The target is a DUF664 domain-containing protein from Chloroflexota.

Target sequence: MFLDAIVRLYQYQRESNARVLDTVDEISVTELTAVVVEGQPSIKDTLVHLFSVTQMDVAWWRNRLSGEDAFRIEHLNQDYADANSLRNLWLETDSEIASFINSLNSSDDLERQYTRVTPDGETRTRVLWEMMLHVINHGTQHRSEVAVMLTKLGHSPGDMEIL

Starting nanobody, numbered sequentially along the chain: QVQLVESGGGLVQSGDSLRLSCTASGRIYSFFLMGWYRQAPGKRRELVADIIDSGRTRYADSVKGRFTISRDNTKDTVYLQMNSLKPEDTAVYYCNAFDDDEYYIYWGKGTQVTVSS

The two are predicted to dock like this:
Amino acid sequence: MFLDAIVRLYQYQRESNARVLDTVDEISVTELTAVVVEGQPSIKDTLVHLFSVTQMDVAWWRNRLSGEDAFRIEHLNQDYADANSLRNLWLETDSEIASFINSLNSSDDLERQYTRVTPDGETRTRVLWEMMLHVINHGTQHRSEVAVMLTKLGHSPGDMEIL
Amino acid sequence: QVQLVESGGGLVQSGDSLRLSCTASGRIYSFFLMGWYRQAPGKRRELVADIIDSGRTRYADSVKGRFTISRDNTKDTVYLQMNSLKPEDTAVYYCNAFDDDEYYIYWGKGTQVTVSS
């Protein structure tokens, strides 16, 4: 049941990111890289940030919690300046997410933890399900920012609610 | 505010060595991954090497056997030892880091490496 809820959230992320990327296909490279809202990153910079951090989160889960090699795919490329390259960055990230989720057998796997002592002496523990929810929340934040920018350009991505 | 500061770049001759370093300014951070990228004029930025906090490394094929990445986790510092430099290694070298406490990727401003023949 808890694992099913997590899987549902990640299906929503896949669908929502696809819709945003389909809408990004409707704008020019100039619009994609421009400052649309004063004081905010461009649509391109926002999506590069979102997808790249998500990819690093999955690499972290694999390495620290499952003992797998973190270096499965290319990381941290800032040459993503057109709609096709952004889509490819997301598709690579989505593939890593799907592979990781398929390795989960039960809700007990979501309780995996990593604990370290920070340089200032505090104990810090991260639980897999919290980190997975953080990725979803982070995605909703940035997709909303991109949706506002796309709408200002005349290209609303429409309704991206989970229900 | 995190700022990654690279140092050690410069002009050298083919066959020379250089050592780059990159340190986070401000407070001490928890970086899962630190790495080096490079970009030559008119080319894509490419991975040179990266290293996770356990010491596992990855290298671009073009630098294997010549470059060595290392890090000092107590100082949030990553190093790139570049041996047997070639003119093809001429580029701006950028460090980056993934902060697994803040879930954020930081980039340095870059340091120029120029290898003359």

Every structure and every effect on binding described here is computed, not measured.

The first trial makes the changes F32D and I51W in the nanobody. F32, in CDR1, rests against target M56, A59, W60, N63 and R64, while I51 in CDR2 has no lasting contact with the target. Predicted binding is weaker. D32 touches target W60 and forms a salt bridge with R116, but the nanobody shifts. The new charge pair probably fails to make up for the ring's broad packing, though the bulk of W51 may also matter.

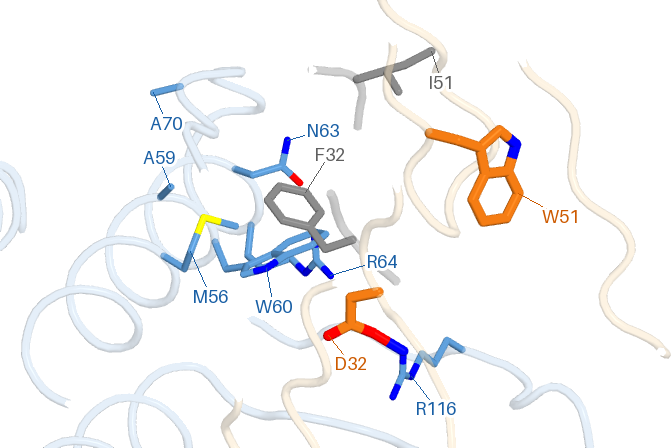
F32D and I51W are shown with target M56, W60, R64 and R116, with old side chains gray, new ones orange and target residues blue. The close-ups each come from a single predicted structure, whose polar contacts are dashed; the description keeps to bonds found in a majority of the models.

Trial 2 returns to the starting sequence with I28F and F98W. I28 in CDR1 touches target P119, and F98 in CDR3 lies against target M56. The modelled interaction gets much weaker, and the nanobody cannot be placed reliably. Both side chains grow, so crowding is a possible cause.

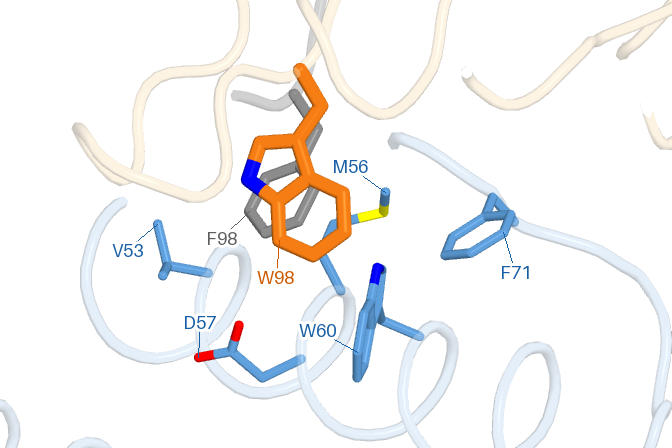
F98W is shown with target V53, M56, W60 and F71.

Trial 3 pairs F32H with D100G. Both nanobody residues touch target W60, and D100, in CDR3, also hydrogen-bonds to it and forms a salt bridge with target R64. Predicted binding is much weaker. No dependable structure emerges, but altering two partners of the same tryptophan plausibly loosens the hold on its helix.

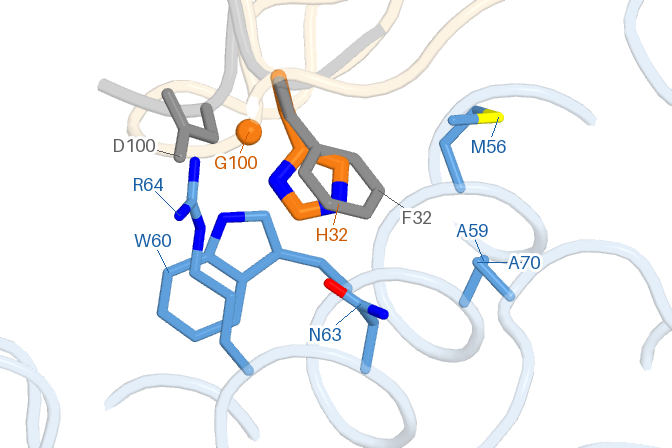
F32H and D100G are laid onto the parent's pose beside target M56, W60 and R64.

Trial 4 combines F32Y, at that same helix, with D101G. D101 in CDR3 forms salt bridges with R116, R124 and R126 on the target's strands. The modelled interaction gets weaker, and the binding geometry is uncertain. Glycine offers these arginines no negative charge, a likely cost that cannot be separated from the effect of the added hydroxyl at position 32.

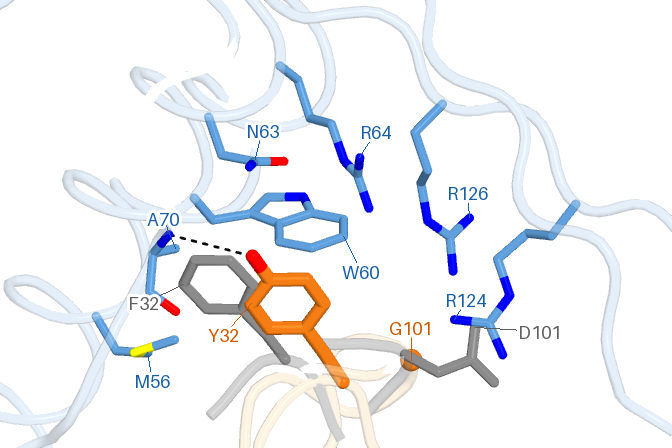
F32Y and D101G appear with target W60, R64, R124 and R126.

Trial 5 introduces I51V and Y103E. I51 makes no steady contact, whereas Y103 in CDR3 hydrogen-bonds to target R126 and leans on H134. Predicted binding is much stronger, and this variant becomes the parent sequence. E103 hydrogen-bonds to target H134, and V51 stays out of contact. An acid may suit the nearby arginines, yet E103 also sits near the like charge of target D57, and nanobody D100 loses its salt bridge to target R64. The contacts do not fully explain so large a gain.

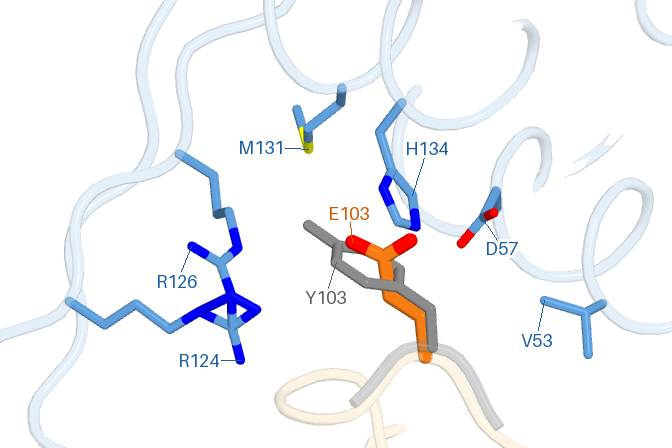
Y103E is shown among target D57, R124, R126 and H134.

In trial 6 the changes are R27G and D101A. R27 in CDR1 pairs with target D120, while D101 pairs with target R116 and R124 and hydrogen-bonds to R126 through its backbone. The modelled interaction gets far weaker. G27 has no stable partner, and A101 only grazes the arginines. Lost charge pairing is the likely reason.

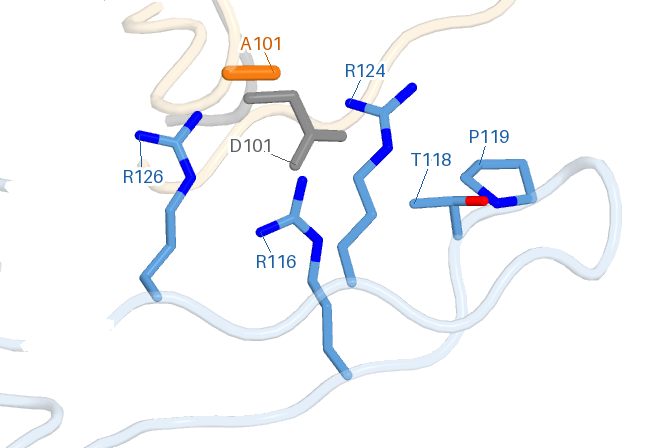
D101A is shown with target R116, R124 and R126.

Trial 7 alters CDR3 with D100Q and E103V, replacing acids that hydrogen-bond to target W60 and H134, respectively. Predicted binding is much weaker. Q100 still lies against target W60 and V103 meets target D57, but neither hydrogen bond survives. This suggests that contact alone is a poor substitute for these polar interactions.

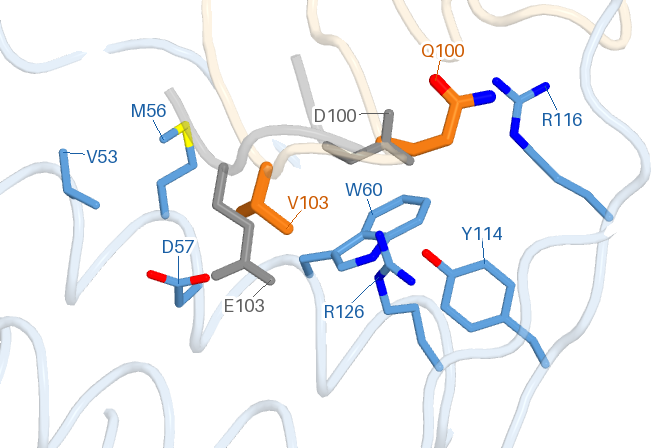
D100Q and E103V appear with target D57, W60 and R126.

Trial 8 tests F32H together with D100Q. In the parent sequence, F32 covers target M56, W60, N63 and R64, and D100 hydrogen-bonds to target W60. The result is a much weaker modelled interaction. H32 touches only target W60 and A70, and Q100 makes no hydrogen bond. The nanobody moves, and its D53 parts from target R64. New framework contacts apparently cannot repay these losses along the helix.

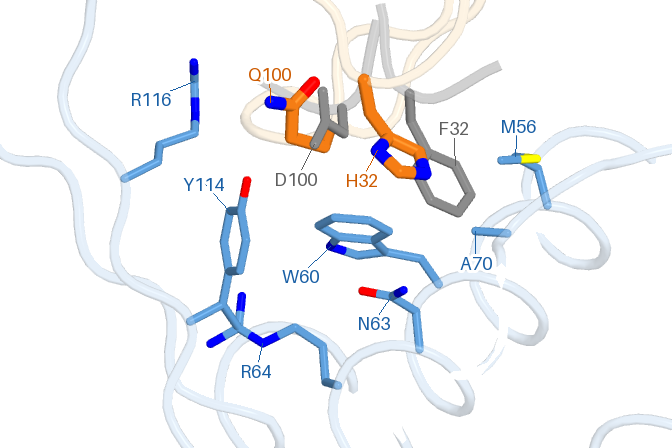
F32H and D100Q are shown with target M56, W60, R64 and A70.

Trial 9 brings in D100L and Y104H, changing the CDR3 residues that contact target W60 and H49, respectively. Predicted binding is far weaker. In a shifted pose, L100 packs against target W60 and H104 scarcely reaches target H49. Leucine cannot accept a hydrogen bond from the indole NH, which may explain part of the loss, and reduced packing at position 104 may add to it.

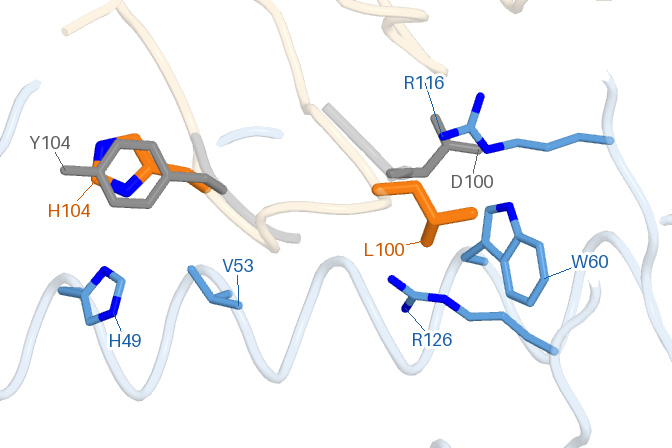
D100L and Y104H appear with target H49, V53 and W60.

Trial 10 makes the changes Y29T and I52L. Y29 in CDR1 just brushes target P119, and I52 in CDR2 sits against F71 in a target loop. The modelled interaction gets stronger, and both changes enter the parent sequence. T29 has no regular contact, while L52 keeps target F71 as its partner. Leucine may fit the ring better, but the contacts show no clear cause.

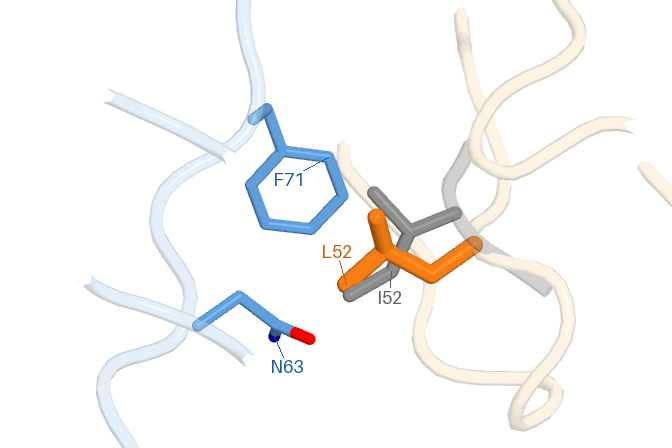
I52L is shown with target N63 and F71.

Trial 11 changes CDR2 with D53S and R58N. D53 forms a salt bridge with target R64, while R58 lies along target F71 and the like-charged R72 and pairs with E74. Predicted binding is much weaker, with no trustworthy placement of the nanobody. Shorter, neutral side chains presumably give up both salt bridges.

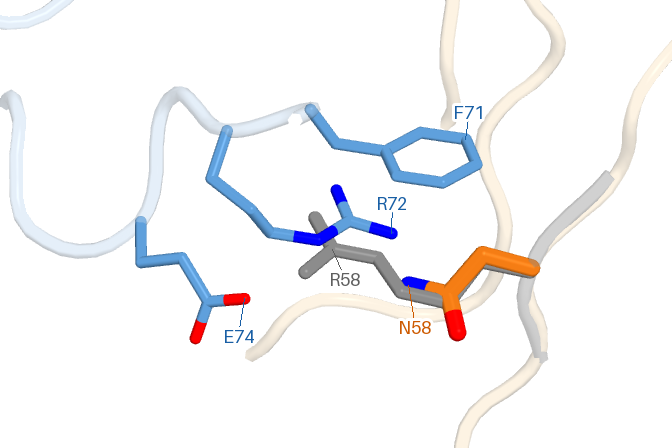
R58N is laid onto the parent's pose beside target F71, R72 and E74.

Trial 12 introduces two tyrosines, L52Y and D101Y. L52 contacts target F71, and D101 pairs with target R116 and R124. The modelled interaction gets much weaker. The pose changes, with Y52 turning to target A70 and hydrogen-bonding to its backbone. Y101 lies against the target arginines and hydrogen-bonds to R124, but the salt bridges are gone, as is one between nanobody E103 and target R126. This patch seems to prefer a negative charge to an aromatic ring.

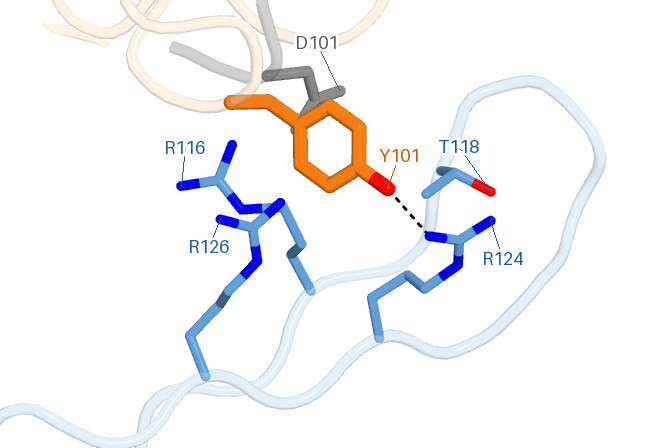
D101Y appears with target R116, T118, R124 and R126.

Trial 13 places N96R and D100I in CDR3. N96 lightly touches target I73, while D100 hydrogen-bonds to target W60 and, through its backbone, to R126. Predicted binding is far weaker. R96 only skims target H75, and I100 rests on target W60 with neither hydrogen bond. Nanobody E103 also loses its salt bridge to target R126. Polar contacts again look important, although the added positive charge could contribute.

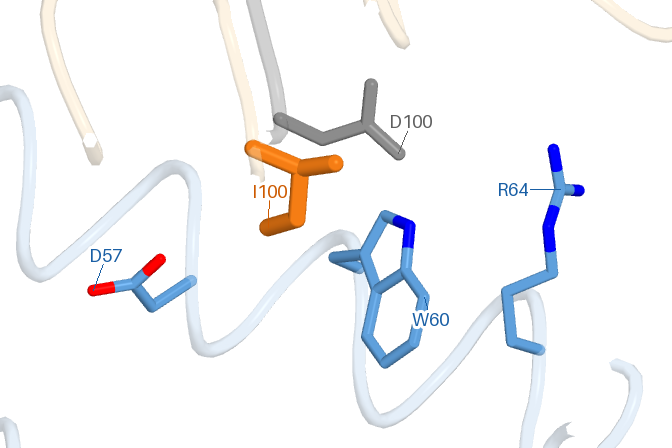
D100I is shown with target D57, W60 and R64.

Trial 14 combines D53N and R56G in CDR2, where D53 pairs with target R64 and R56 with target D69. The modelled interaction becomes much weaker, and no reliable arrangement is found. Asparagine keeps roughly the shape of aspartate, so lost charge is a reasonable suspect, as is the flexibility that glycine adds.

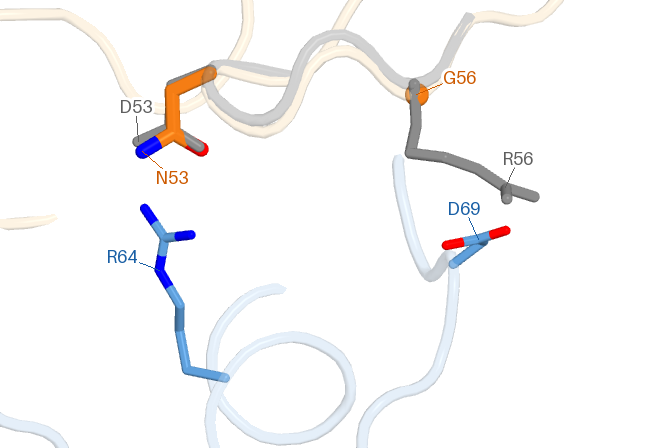
D53N and R56G are laid onto the parent's pose beside target R64 and D69.

Trial 15 makes the changes R27F and D50N. R27 has no persistent contact in the current parent sequence, and D50 in CDR2 touches target F71 and forms a salt bridge with R72. Predicted binding is stronger, and both changes are carried forward. N50 stays against target F71 without the salt bridge, and nanobody R58 loses its pairing with target E74. Meanwhile nanobody F32 reaches target A70, and framework Y37 packs against target L76 and hydrogen-bonds to the backbone of H75. These gains may outweigh the lost charge pairs, though neither change can be credited alone.

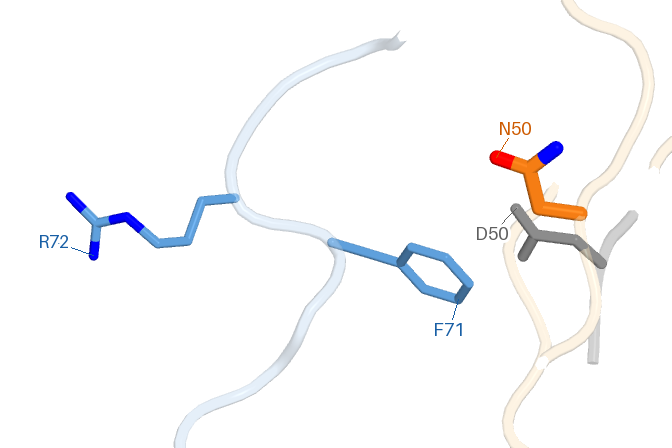
D50N appears with target F71 and R72.

Trial 16 pairs L33I with D53Q. L33 in CDR1 contacts target M56 and F71, and D53 forms its salt bridge with target R64. The modelled interaction gets far weaker. I33 keeps the same partners, but Q53 offers target R64 only a hydrogen bond. Nanobody F32 also loses touch with that arginine, and Y37 loses its hydrogen bond. The missing charge is a likely cause, although isoleucine's branching could disturb the fit too.

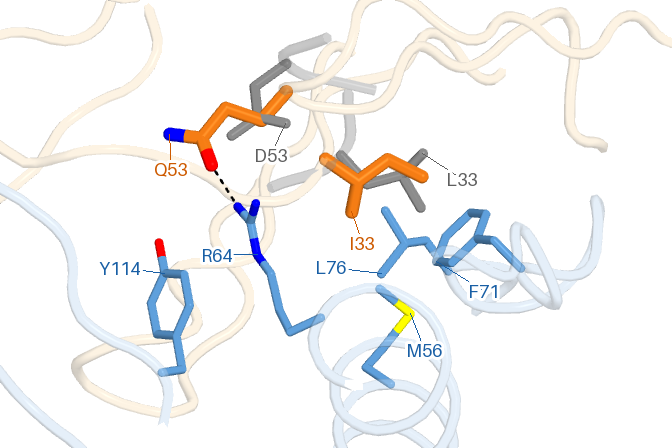
L33I and D53Q are shown with target M56, R64 and F71.

Trial 17 tests D53S with R58I. D53 pairs with target R64, while R58 lies on target F71 and hydrogen-bonds to the backbone of I73. Predicted binding is much weaker, and the nanobody's position is unresolved. Serine cannot supply the salt bridge, nor can isoleucine's side chain donate a hydrogen bond, which probably accounts for the loss.

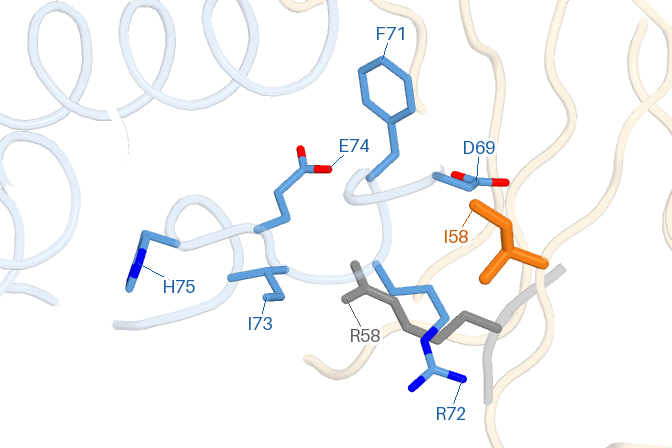
R58I appears with target F71, R72, I73 and E74.

The best design overall comes from trial 15 and carries R27F, Y29T, D50N, I51V, I52L and Y103E. Its interface is modelled with confidence, and its predicted binding is much stronger than that of the starting nanobody.

Final sequence: QVQLVESGGGLVQSGDSLRLSCTASGFITSFFLMGWYRQAPGKRRELVANVLDSGRTRYADSVKGRFTISRDNTKDTVYLQMNSLKPEDTAVYYCNAFDDDEEYIYWGKGTQVTVSS

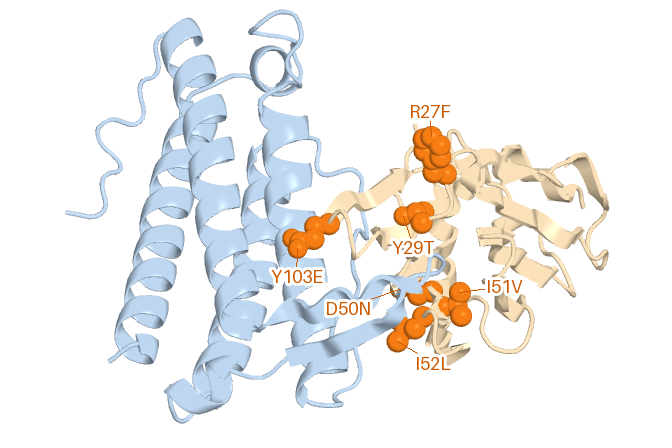
The final complex is shown with the target pale blue, the nanobody pale orange and the side chains that differ from the start as orange spheres.

Against this target, the predictions favor hydrophobic packing flanked by well-placed charges. Nanobody F32, L33, L52 and F98 cover the surface formed by target M56, W60 and F71, and Y104, I105 and framework residues such as Y37 extend the contact. Around them, the favored side chains are aspartate at 53 for target R64, aspartate at 100 to hydrogen-bond with target W60, aspartate at 101 for the arginines around target R116, and glutamate at 103 for target R126 and H134. Nanobody R56 and R58 hold the target loop from D69 to I73.

The predictions argue against neutral replacements at nanobody positions 53, 100 and 101, even similar amides, and against exchanging F32 for aspartate, histidine or tyrosine. Because the changes always come in pairs, these preferences rest on repeated patterns rather than isolated effects. Not every salt bridge needs keeping, since a neutral N50 is accepted. The most promising room for change lies beside target F71, at nanobody positions 50 and 52, and at positions with little contact, such as 27, 29 and 51, while avoiding large aromatic side chains at 51 and 52.